A walk through one nanobody's interface with a RecX family protein

The target is a RecX family transcriptional regulator from Oenococcus oeni, perhaps only one domain of it. RecX proteins are best known for modulating the recombinase RecA. Structures and binding outcomes here are all computed, not measured, and any of them could be wrong.

Target sequence: RLKDEKYLDDKIYAENFVRTQANLQAAGPLVISQKLKLVGIPNTDIEAALAVYETNDQMENALSLAEKYQKHYSKNSIIKQKQKINQALYTKGYDSDLIKATIDKLVFEEDNKQQLE

The binder is a nanobody of 126 residues, numbered straight along the chain rather than by an antibody scheme.

Starting binder sequence: QVQLQESGGGLVMTGGSLRLSCAVSGRTSSVSVMAWFRQAPGKEREFVSGMKWRRGFTYSADSVKDRFTISRDKTKNTVYLQMNSLKPEDTAVYYCAAQERYTIGSYYNPGYYDYWGQGTQVTVSS

Here is the predicted structure of the unmutated complex.
């Protein structure tokens, strides 16, 4: 049926969209989900597509962004840097638990002990 | 442009351990993901464990994730697979593989891997 062909197309579209957004934009799953909803993809297809975007891949993307943001905000206090990075990652579509884990993995000036060796 | 050479295979008793090595040479800076696959006779090549090269995040097939550990030594450009609590079902040729450009969600799919080693035989006897 024509309806079945549309649902199959939705699944393929959603999966490719997740890959493109994650690979090229380092977008988080919440923004990807939001964009897929706007183009009419059913929630079940969105959830299935996002399953390929596992926590380790999200963390690597978030860390790559966070390192760039850290450099961008390097003149701010460490507290302010963390606040700015948190907000930027939130805007990219990462959830609060993932953002916290990302920031916890960053190296700040007070953790520069290894650089002195 | 990347060459992979496995070693460390052999015959081992059920419950035993074995460590596989994969030496990576050539344009190693272009590698984004390293993985181990295995192929038993008459079966398709299947994913075992993989690692993102930059930060070391790992992935493992459910059937082995409590028994096998992937690791690396960046100094030696070598990837390892530590296999513990081996079972007869683990008998296979084990292959090392690499992706230059990782596609999200592709670590388990052999079709996304650009380079392959020749394989090393692991045989687990009762």
């Amino acid at each position: 049926r024509l309806k079945d062909e549309k649902y199959l197309d939705d699944k393929i579209y959603a999966e490719n969209f997740v890959r493109t957004q994650a690979n090229l934009q380092a977008a988080g799953p919440l923004v990807i989900s939001q964009k897929l909803k706007l183009v009419g993809i059913p929630n079940t297809d969105i959830e299935a597509a996002l399953a390929v975007y596992e926590t380790n891949d999200q963390m690597e993307n978030a860390l790559s962004l966070a390192e760039k943001y850290q450099k961008h905000y390097s003149k701010n206090s460490i507290i302010k840097q963390k606040q700015k990075i948190n907000q930027a990652l939130y805007t990219k579509g990462y959830d609060s638990d993932l953002i916290k884990a990302t920031i916890d993995k960053l190296v700040f000036e007070e953790d520069n002990k290894q650089q002195l060796e | 442009q990347v060459q992979l050479q496995e070693s460390g295979g052999g015959l081992v008793m059920t419950g035993g351990s074995l460590r596989l090595s994969c030496a990576v040479s050539g344009r190693t800076s272009s590698v984004s993901v390293m993985a181990w696959f295995r192929q038993a006779p008459g079966k398709e090549r299947e994913f075992v464990s993989g690692m993102k090269w930059r930060r070391g995040f790992t992935y493992s097939a459910d059937s082995v994730k409590d028994r096998f550990t992937i690791s690396r030594d960046k100094t030696k450009n070598t990837v390892y697979l530590q296999m513990n609590s081996l079972k007869p079902e683990d008998t296979a040729v084990y292959y090392c593989a690499a992706q230059e450009r990782y596609t999200i969600g592709s670590y388990y799919n052999p079709g996304y891997y650009d380079y392959w080693g020749q394989g090393t035989q692991v045989t687990v006897s009762s």

The starting design sits on a mostly helical face of the target, using its second and third binding loops (CDR2 and CDR3). That face is rich in acid: Glu54, Asp57, Glu60 and Glu67 all lie within reach. Between and beside these acids are greasier spots, one around Met59 and Leu63, another around Ala22, Val52 and Tyr53. In CDR2, the binder's Lys52, Arg54 and Arg55 form salt bridges with the acids, while Phe57 packs against Asn56, Met59, Glu60 and Leu63. In CDR3, Tyr102 and Tyr107 hydrogen-bond to Asp57 and Glu54, and Ile104 rests against Ala22, Val52, Tyr53 and Asp57. Each mutant below is compared with the parent sequence, meaning the best design so far.

1. Here's the takeaway for isoleucine in place of Thr103: predicted binding holds steady. Thr103, in CDR3, packs against the target's Arg19. The new isoleucine makes only slight contact with Arg19 and Asn23. The likely reading is that this position sits at the edge of the interface and carries little of it. The parent sequence stays as it is.

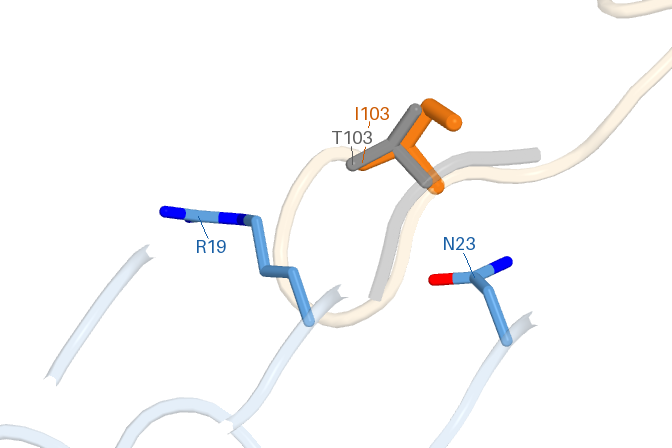
Isoleucine in place of Thr103, near target residues Arg19 and Asn23; old side chain gray, new one orange, target residues blue. Here and below, any dashes link polar atoms that lie close in one sampled model; only those that persist from model to model count as bonds in the text.

2. Mutant with leucine in place of Phe57 and arginine in place of Tyr107; the modelled target binding is strongly diminished. In CDR2, Leu57 still touches Met59 and Glu60 but loses Asn56 and Leu63, as might be expected of a smaller side chain without an aromatic ring. In CDR3, Arg107 gains salt bridges with Glu54 and Asp57, which evidently do not rescue the design. The two mutations come together, so the loss cannot be assigned to either. Neither is kept.

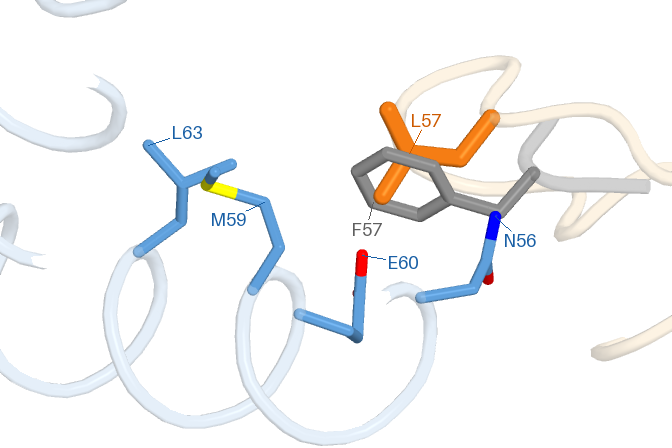
Leucine in place of Phe57, with target residues Asn56, Met59, Glu60 and Leu63.

3. Comment attached to asparagine in place of Tyr102 plus lysine in place of Tyr107: the pair seems, in the prediction, to hurt binding badly. In the parent sequence these CDR3 tyrosines each pack against an acid and hydrogen-bond to it, Tyr102 to Asp57 and Tyr107 to Glu54. The model does not settle on a reliable arrangement for the mutant, so its new contacts cannot be read. Both changes remove an aromatic ring, which may matter, but their shares are unknown. The parent sequence is unchanged.

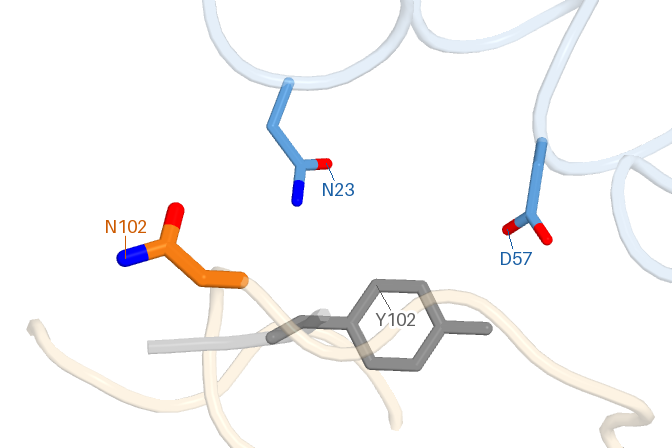
Asparagine in place of Tyr102, with target residues Asn23 and Asp57.

4. Computed leucine in place of Lys52 vs. the parent sequence; the outcome is positive for binding. Lys52, in CDR2, has a salt bridge with Asp57 and packs against Glu60. Leu52 gives up the salt bridge and keeps only the packing. The contact list alone would not predict a gain; perhaps an uncharged side chain is simply easier to bury here. Leu52 is carried forward into the parent sequence.

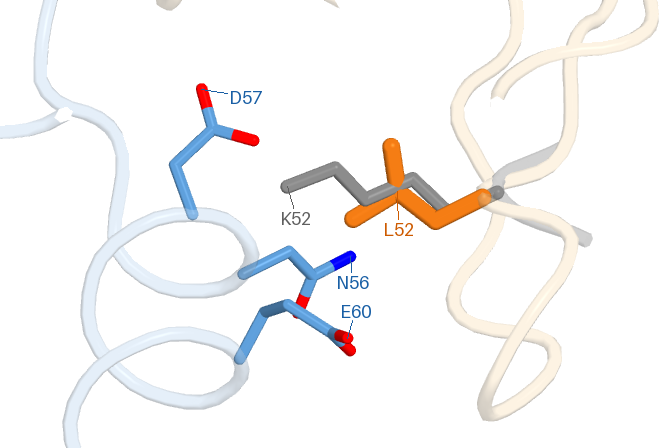
Leucine in place of Lys52, with target residues Asn56, Asp57 and Glu60.

5. Here's the takeaway for histidine in place of Ile104: predicted binding deteriorates. Ile104 is the greasy tip of CDR3, packed against Ala22, Tyr53 and Asp57, with its backbone hydrogen-bonded to Arg19 and Asn23. His104 keeps that packing and adds a hydrogen bond to Asp57, but its backbone loses Arg19. Histidine's greater polarity probably suits the spot beside Ala22 and Tyr53 less well. Ile104 stays.

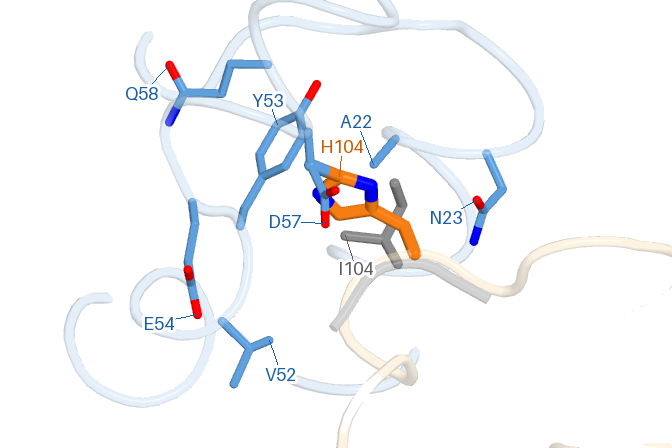
Histidine in place of Ile104, among target residues Ala22, Asn23, Val52, Tyr53 and Asp57.

6. Mutant with tryptophan in place of Phe57; the target binding is diminished, according to the model. Trp57 still packs against Asn56, Met59 and Leu63, reaches Lys105 and hydrogen-bonds to Glu60. Meanwhile, the neighbouring Arg55 loses its hydrogen bonds to Ser64 and to the backbone of Glu60. A plausible inference is that the bulkier ring system fits only by disturbing its surroundings. Phe57 stays.

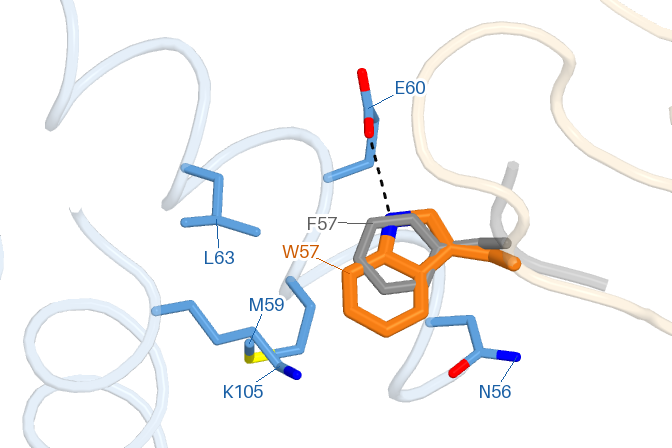
Tryptophan in place of Phe57, with target residues Asn56, Met59, Glu60, Leu63 and Lys105.

7. Comment attached to histidine in place of Arg55: it seems to help binding, as far as the prediction goes. Arg55, in CDR2, forms salt bridges with Glu60 and Glu67, packs against Leu63 and hydrogen-bonds to Ser64. His55 hydrogen-bonds to both glutamates instead and packs against Glu60, Leu63, Ser64 and Glu67. The smaller, aromatic side chain may simply fill this spot better while still serving both acids. His55 joins Leu52 in the parent sequence.

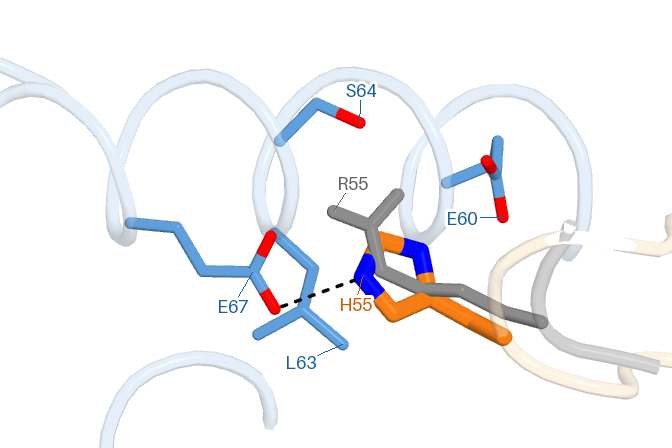
Histidine in place of Arg55, with target residues Glu60, Leu63, Ser64 and Glu67.

8. Computed glutamine in place of Phe57 with tryptophan in place of Ile104 vs. the parent sequence; the outcome is strongly negative for binding. The mutations strike both greasy anchors at once, Phe57 in CDR2 and Ile104 in CDR3. No dependable pose emerges, so there are no new contacts to compare. One change swaps an aromatic ring for a polar chain and the other adds bulk; either could be to blame. Neither is kept.

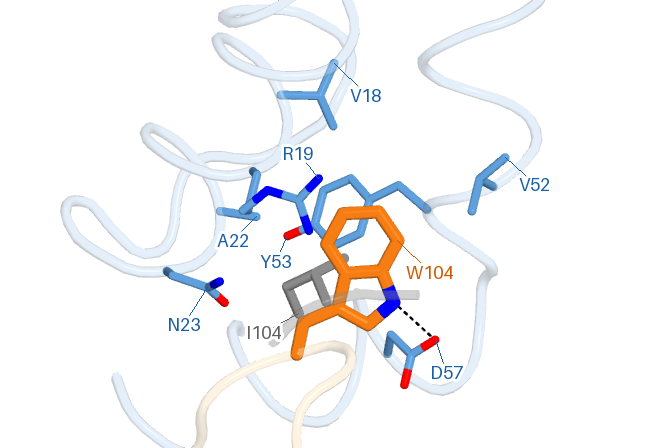
Tryptophan in place of Ile104, among target residues Ala22, Asn23, Val52, Tyr53 and Asp57.

9. Here's the takeaway for tyrosine in place of Phe57 together with isoleucine in place of Gly105: predicted binding deteriorates sharply. Phe57 packs against Asn56, Met59, Glu60, Leu63 and Lys105 of the target, while Gly105, in CDR3, offers a backbone hydrogen bond to Asp57. The mutant's placement is too uncertain to say what replaces them. Isoleucine is far larger than glycine and may crowd the loop, but this pair cannot show which mutation matters more. The parent sequence stands.

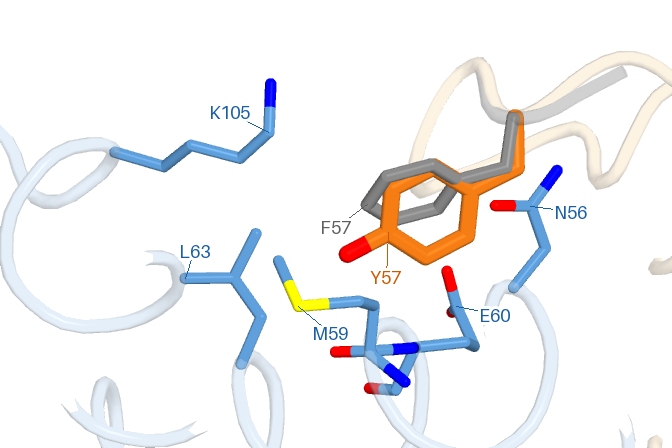
Tyrosine in place of Phe57, laid onto the parent design's pose, with target residues Asn56, Met59, Glu60, Leu63 and Lys105.

10. Mutant with phenylalanine in place of Tyr107; the target binding is diminished in the computed comparison. Tyr107 packs against Glu54 and hydrogen-bonds to it. Phe107 barely grazes that residue, and the backbone hydrogen bond from Gly105 to Asp57 disappears too. The two side chains differ only by a hydroxyl, so losing that polar group beside an acid is the likely cause. Tyr107 stays.

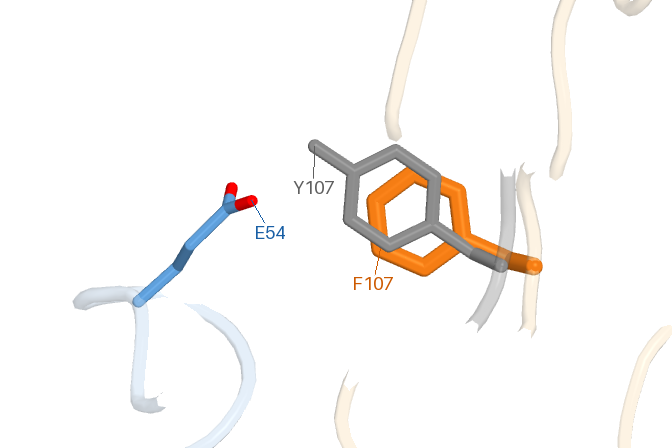
Phenylalanine in place of Tyr107, with target residue Glu54.

11. Comment attached to glutamine in place of Phe57: it seems to hurt binding severely, by prediction. Here the mutation stands alone, and the model again finds no trustworthy pose. Glutamine is polar and has no ring to lay against Met59 and Leu63, which probably explains the loss. This result also shows that glutamine at 57 is enough by itself to spoil the earlier pairing with Trp104, which leaves tryptophan's own effect unknown. Phe57 stays.

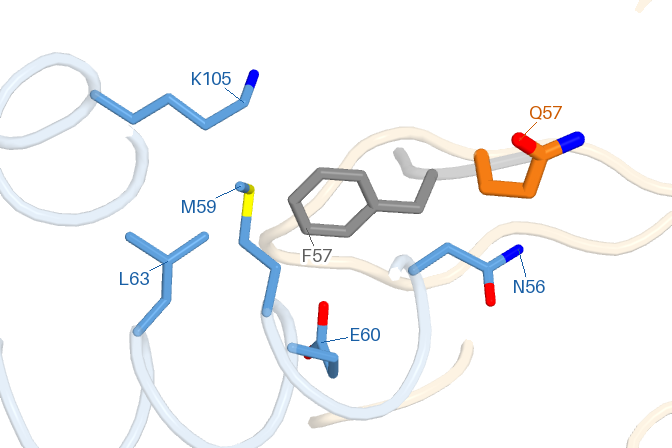
Glutamine in place of Phe57, with target residues Asn56, Met59, Glu60, Leu63 and Lys105.

12. Computed alanine in place of Tyr102 vs. the parent sequence; the outcome is heavily negative for binding. Tyr102 packs against Asp57 and hydrogen-bonds to it. Alanine is too small to do either in the same way, and the mutant's pose is not well defined. Losing most of the side chain is the probable reason. Tyr102 stays.

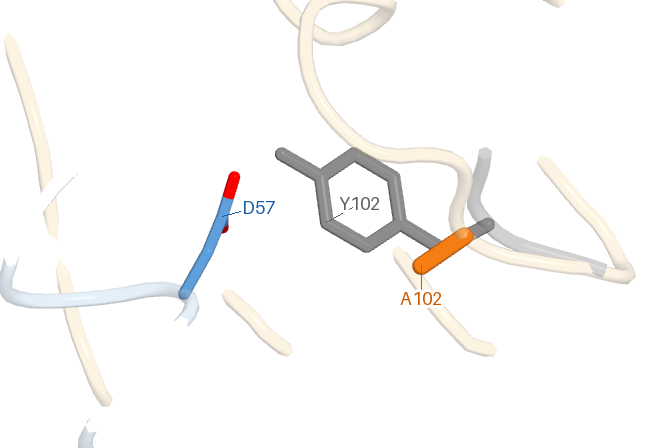
Alanine in place of Tyr102, laid onto the parent design's pose, with target residue Asp57.

13. Here's the takeaway for tyrosine in place of Phe57 plus glutamine in place of Arg101: predicted binding deteriorates. Tyr57 keeps its packing against Asn56, Met59, Glu60 and Lys105 but loses Leu63. In CDR3, Arg101 only brushes the target's Leu24, and Gln101 has no lasting contact. The added hydroxyl may sit poorly near greasy Leu63, though the second mutation keeps this from being a clean test. The parent sequence is unchanged.

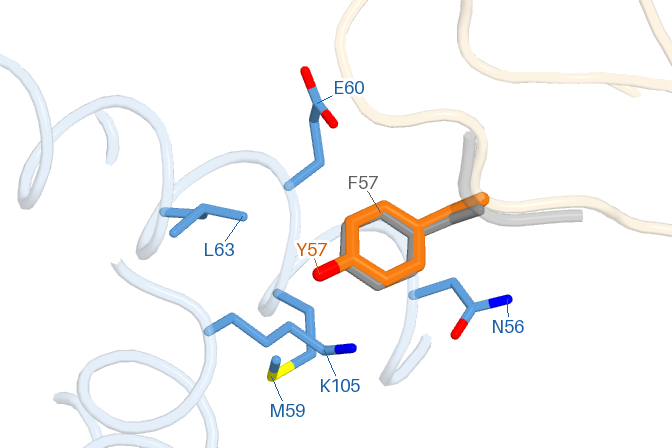
Tyrosine in place of Phe57, with target residues Asn56, Met59, Glu60, Leu63 and Lys105.

14. Mutant with phenylalanine in place of Tyr102 and threonine in place of Tyr107; the target binding is preserved, the model suggests. Phe102 loses the hydrogen bond to Asp57 but packs against both Asp57 and Glu60. Thr107 lets go of Glu54, and the neighbouring Tyr108 takes over, packing against that acid and hydrogen-bonding to it. This stand-in probably offsets the loss at 107. With no gain, neither mutation is adopted.

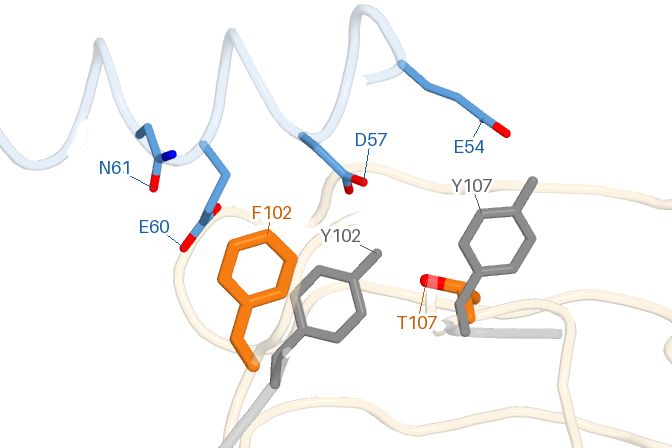
Phenylalanine in place of Tyr102 and threonine in place of Tyr107, with target residues Glu54, Asp57 and Glu60.

15. Comment attached to arginine in place of His55 with glutamine in place of Ile104: the pair seems to hurt binding greatly, if the prediction holds. Arg55 restores the starting residue and its salt bridges with Glu60 and Glu67. Gln104 keeps Ala22 and Asp57 but loses its packing against Asn23 and Tyr53, along with the backbone hydrogen bond to Arg19. A polar side chain probably suits this greasy spot poorly, but the two effects are not separated. His55 and Ile104 stay.

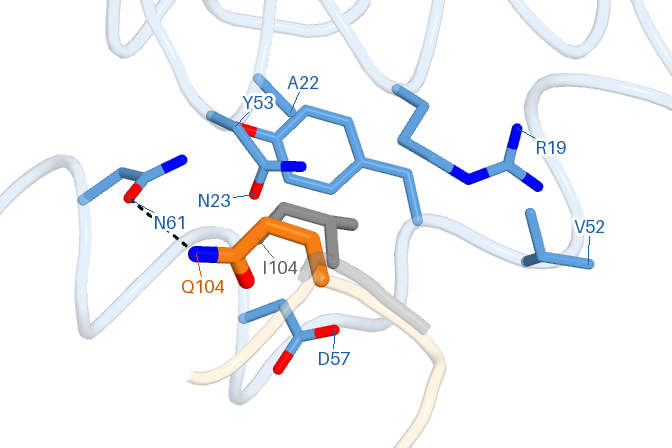
Glutamine in place of Ile104, among target residues Arg19, Ala22, Asn23, Tyr53 and Asp57.

16. Computed tyrosine in place of Leu52 vs. the parent sequence; the outcome is flat for binding. Tyr52 packs against Asp57 and Glu60 and hydrogen-bonds to Asp57, where Leu52 touches only Glu60. In exchange, Tyr102 loses its own contacts with Asp57, and Tyr59 loses a hydrogen bond to that residue's backbone. The new contacts seem to replace old ones rather than add to them. Leu52 stays.

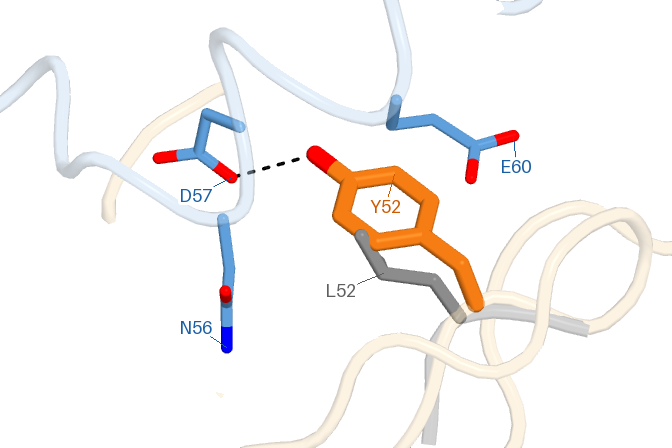
Tyrosine in place of Leu52, with target residues Asn56, Asp57 and Glu60.

17. Here's the takeaway for serine in place of His55: predicted binding deteriorates sharply. Ser55 still hydrogen-bonds to Glu60 but no longer reaches Leu63, Ser64 or Glu67. Nearby, Phe57 loses Met59, Glu60 and Leu63, although Arg54 picks up some contact with Glu60 and Leu63. Serine is probably too small to fill the space that histidine occupies. His55 stays.

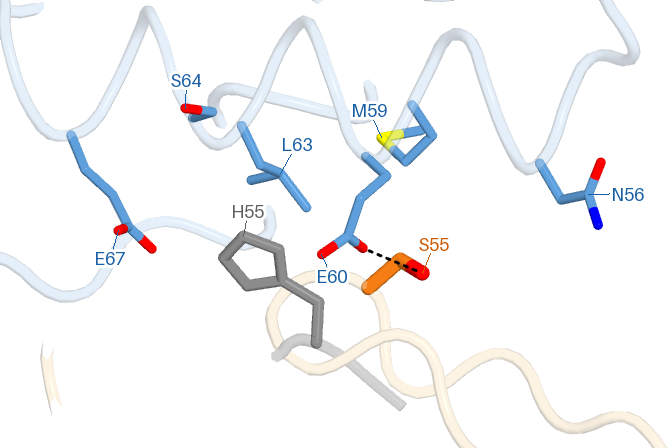
Serine in place of His55, with target residues Glu60, Leu63, Ser64 and Glu67.

18. Mutant with lysine in place of Arg54 and lysine in place of Tyr108; the target binding is enhanced, again by prediction. Lys54, in CDR2, keeps the salt bridge with Glu67 and adds a hydrogen bond to Ser64. Lys108, in CDR3, only just meets Glu54, where Tyr108 has no steady contact. Positive charge suits this acidic face, but the gain belongs to the pair, since neither mutation is tested alone. Both enter the parent sequence.

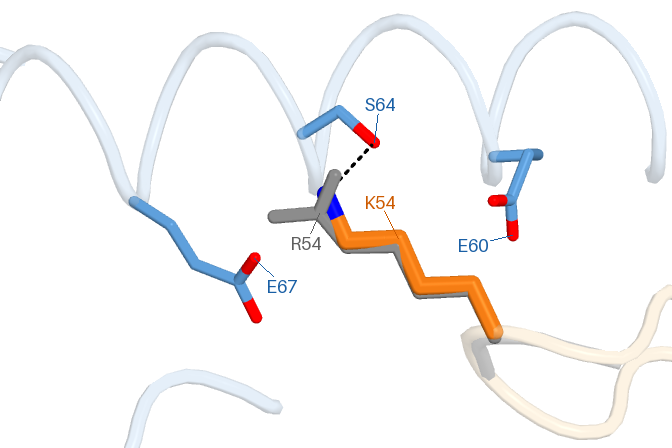
Lysine in place of Arg54, with target residues Glu60, Ser64 and Glu67.

This last mutant is the best design overall, and it is predicted to bind far better than the starting one. It differs by four mutations: Leu52, Lys54, His55 and Lys108.

Final binder sequence: QVQLQESGGGLVMTGGSLRLSCAVSGRTSSVSVMAWFRQAPGKEREFVSGMLWKHGFTYSADSVKDRFTISRDKTKNTVYLQMNSLKPEDTAVYYCAAQERYTIGSYKNPGYYDYWGQGTQVTVSS

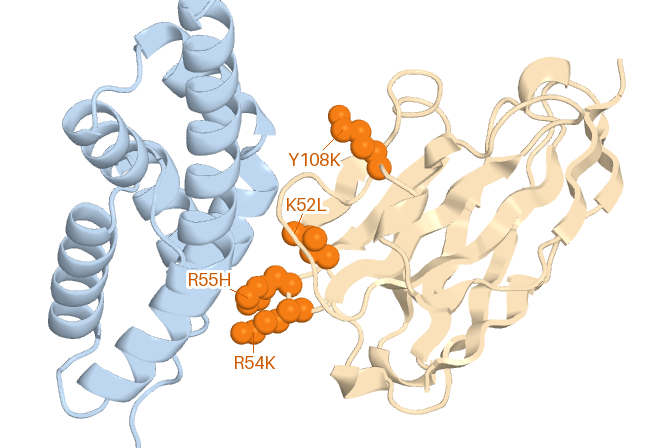
The whole final complex, target pale blue and binder pale orange, with the changed side chains at 52, 54, 55 and 108 as orange spheres.

What does this target want from a binder? The predictions favor a greasy, aromatic side chain at position 57, lying against the target's Met59 and Leu63. Phenylalanine is the best choice tried: tryptophan and glutamine each do worse alone, while leucine and tyrosine do worse only in company with other mutations. Position 104 favors isoleucine beside Ala22 and Tyr53; histidine is worse, and glutamine and tryptophan fail in pairs that leave their own effects unclear.

Position 55 favors a mid-sized side chain that can both pack and hydrogen-bond between Glu60 and Glu67. Histidine beats arginine there, and serine is much too small. Position 52 favors an uncharged side chain, with leucine and tyrosine about equal, so an acid nearby does not always call for a positive charge. At 54, a positive charge facing Glu67 is present in every design, and lysine looks at least workable, though its benefit is tied to Lys108.

Position 102 favors an aromatic ring against Asp57: alanine is very poor, while phenylalanine is tolerated alongside Thr107. Position 107 favors tyrosine's hydroxyl near Glu54, unless a neighbour such as Tyr108 takes over that role. Position 103 seems free to vary. The things to avoid are polar replacements at the greasy anchors, small residues at 55 and 102, and the assumption that one more salt bridge or hydrogen bond must mean better binding.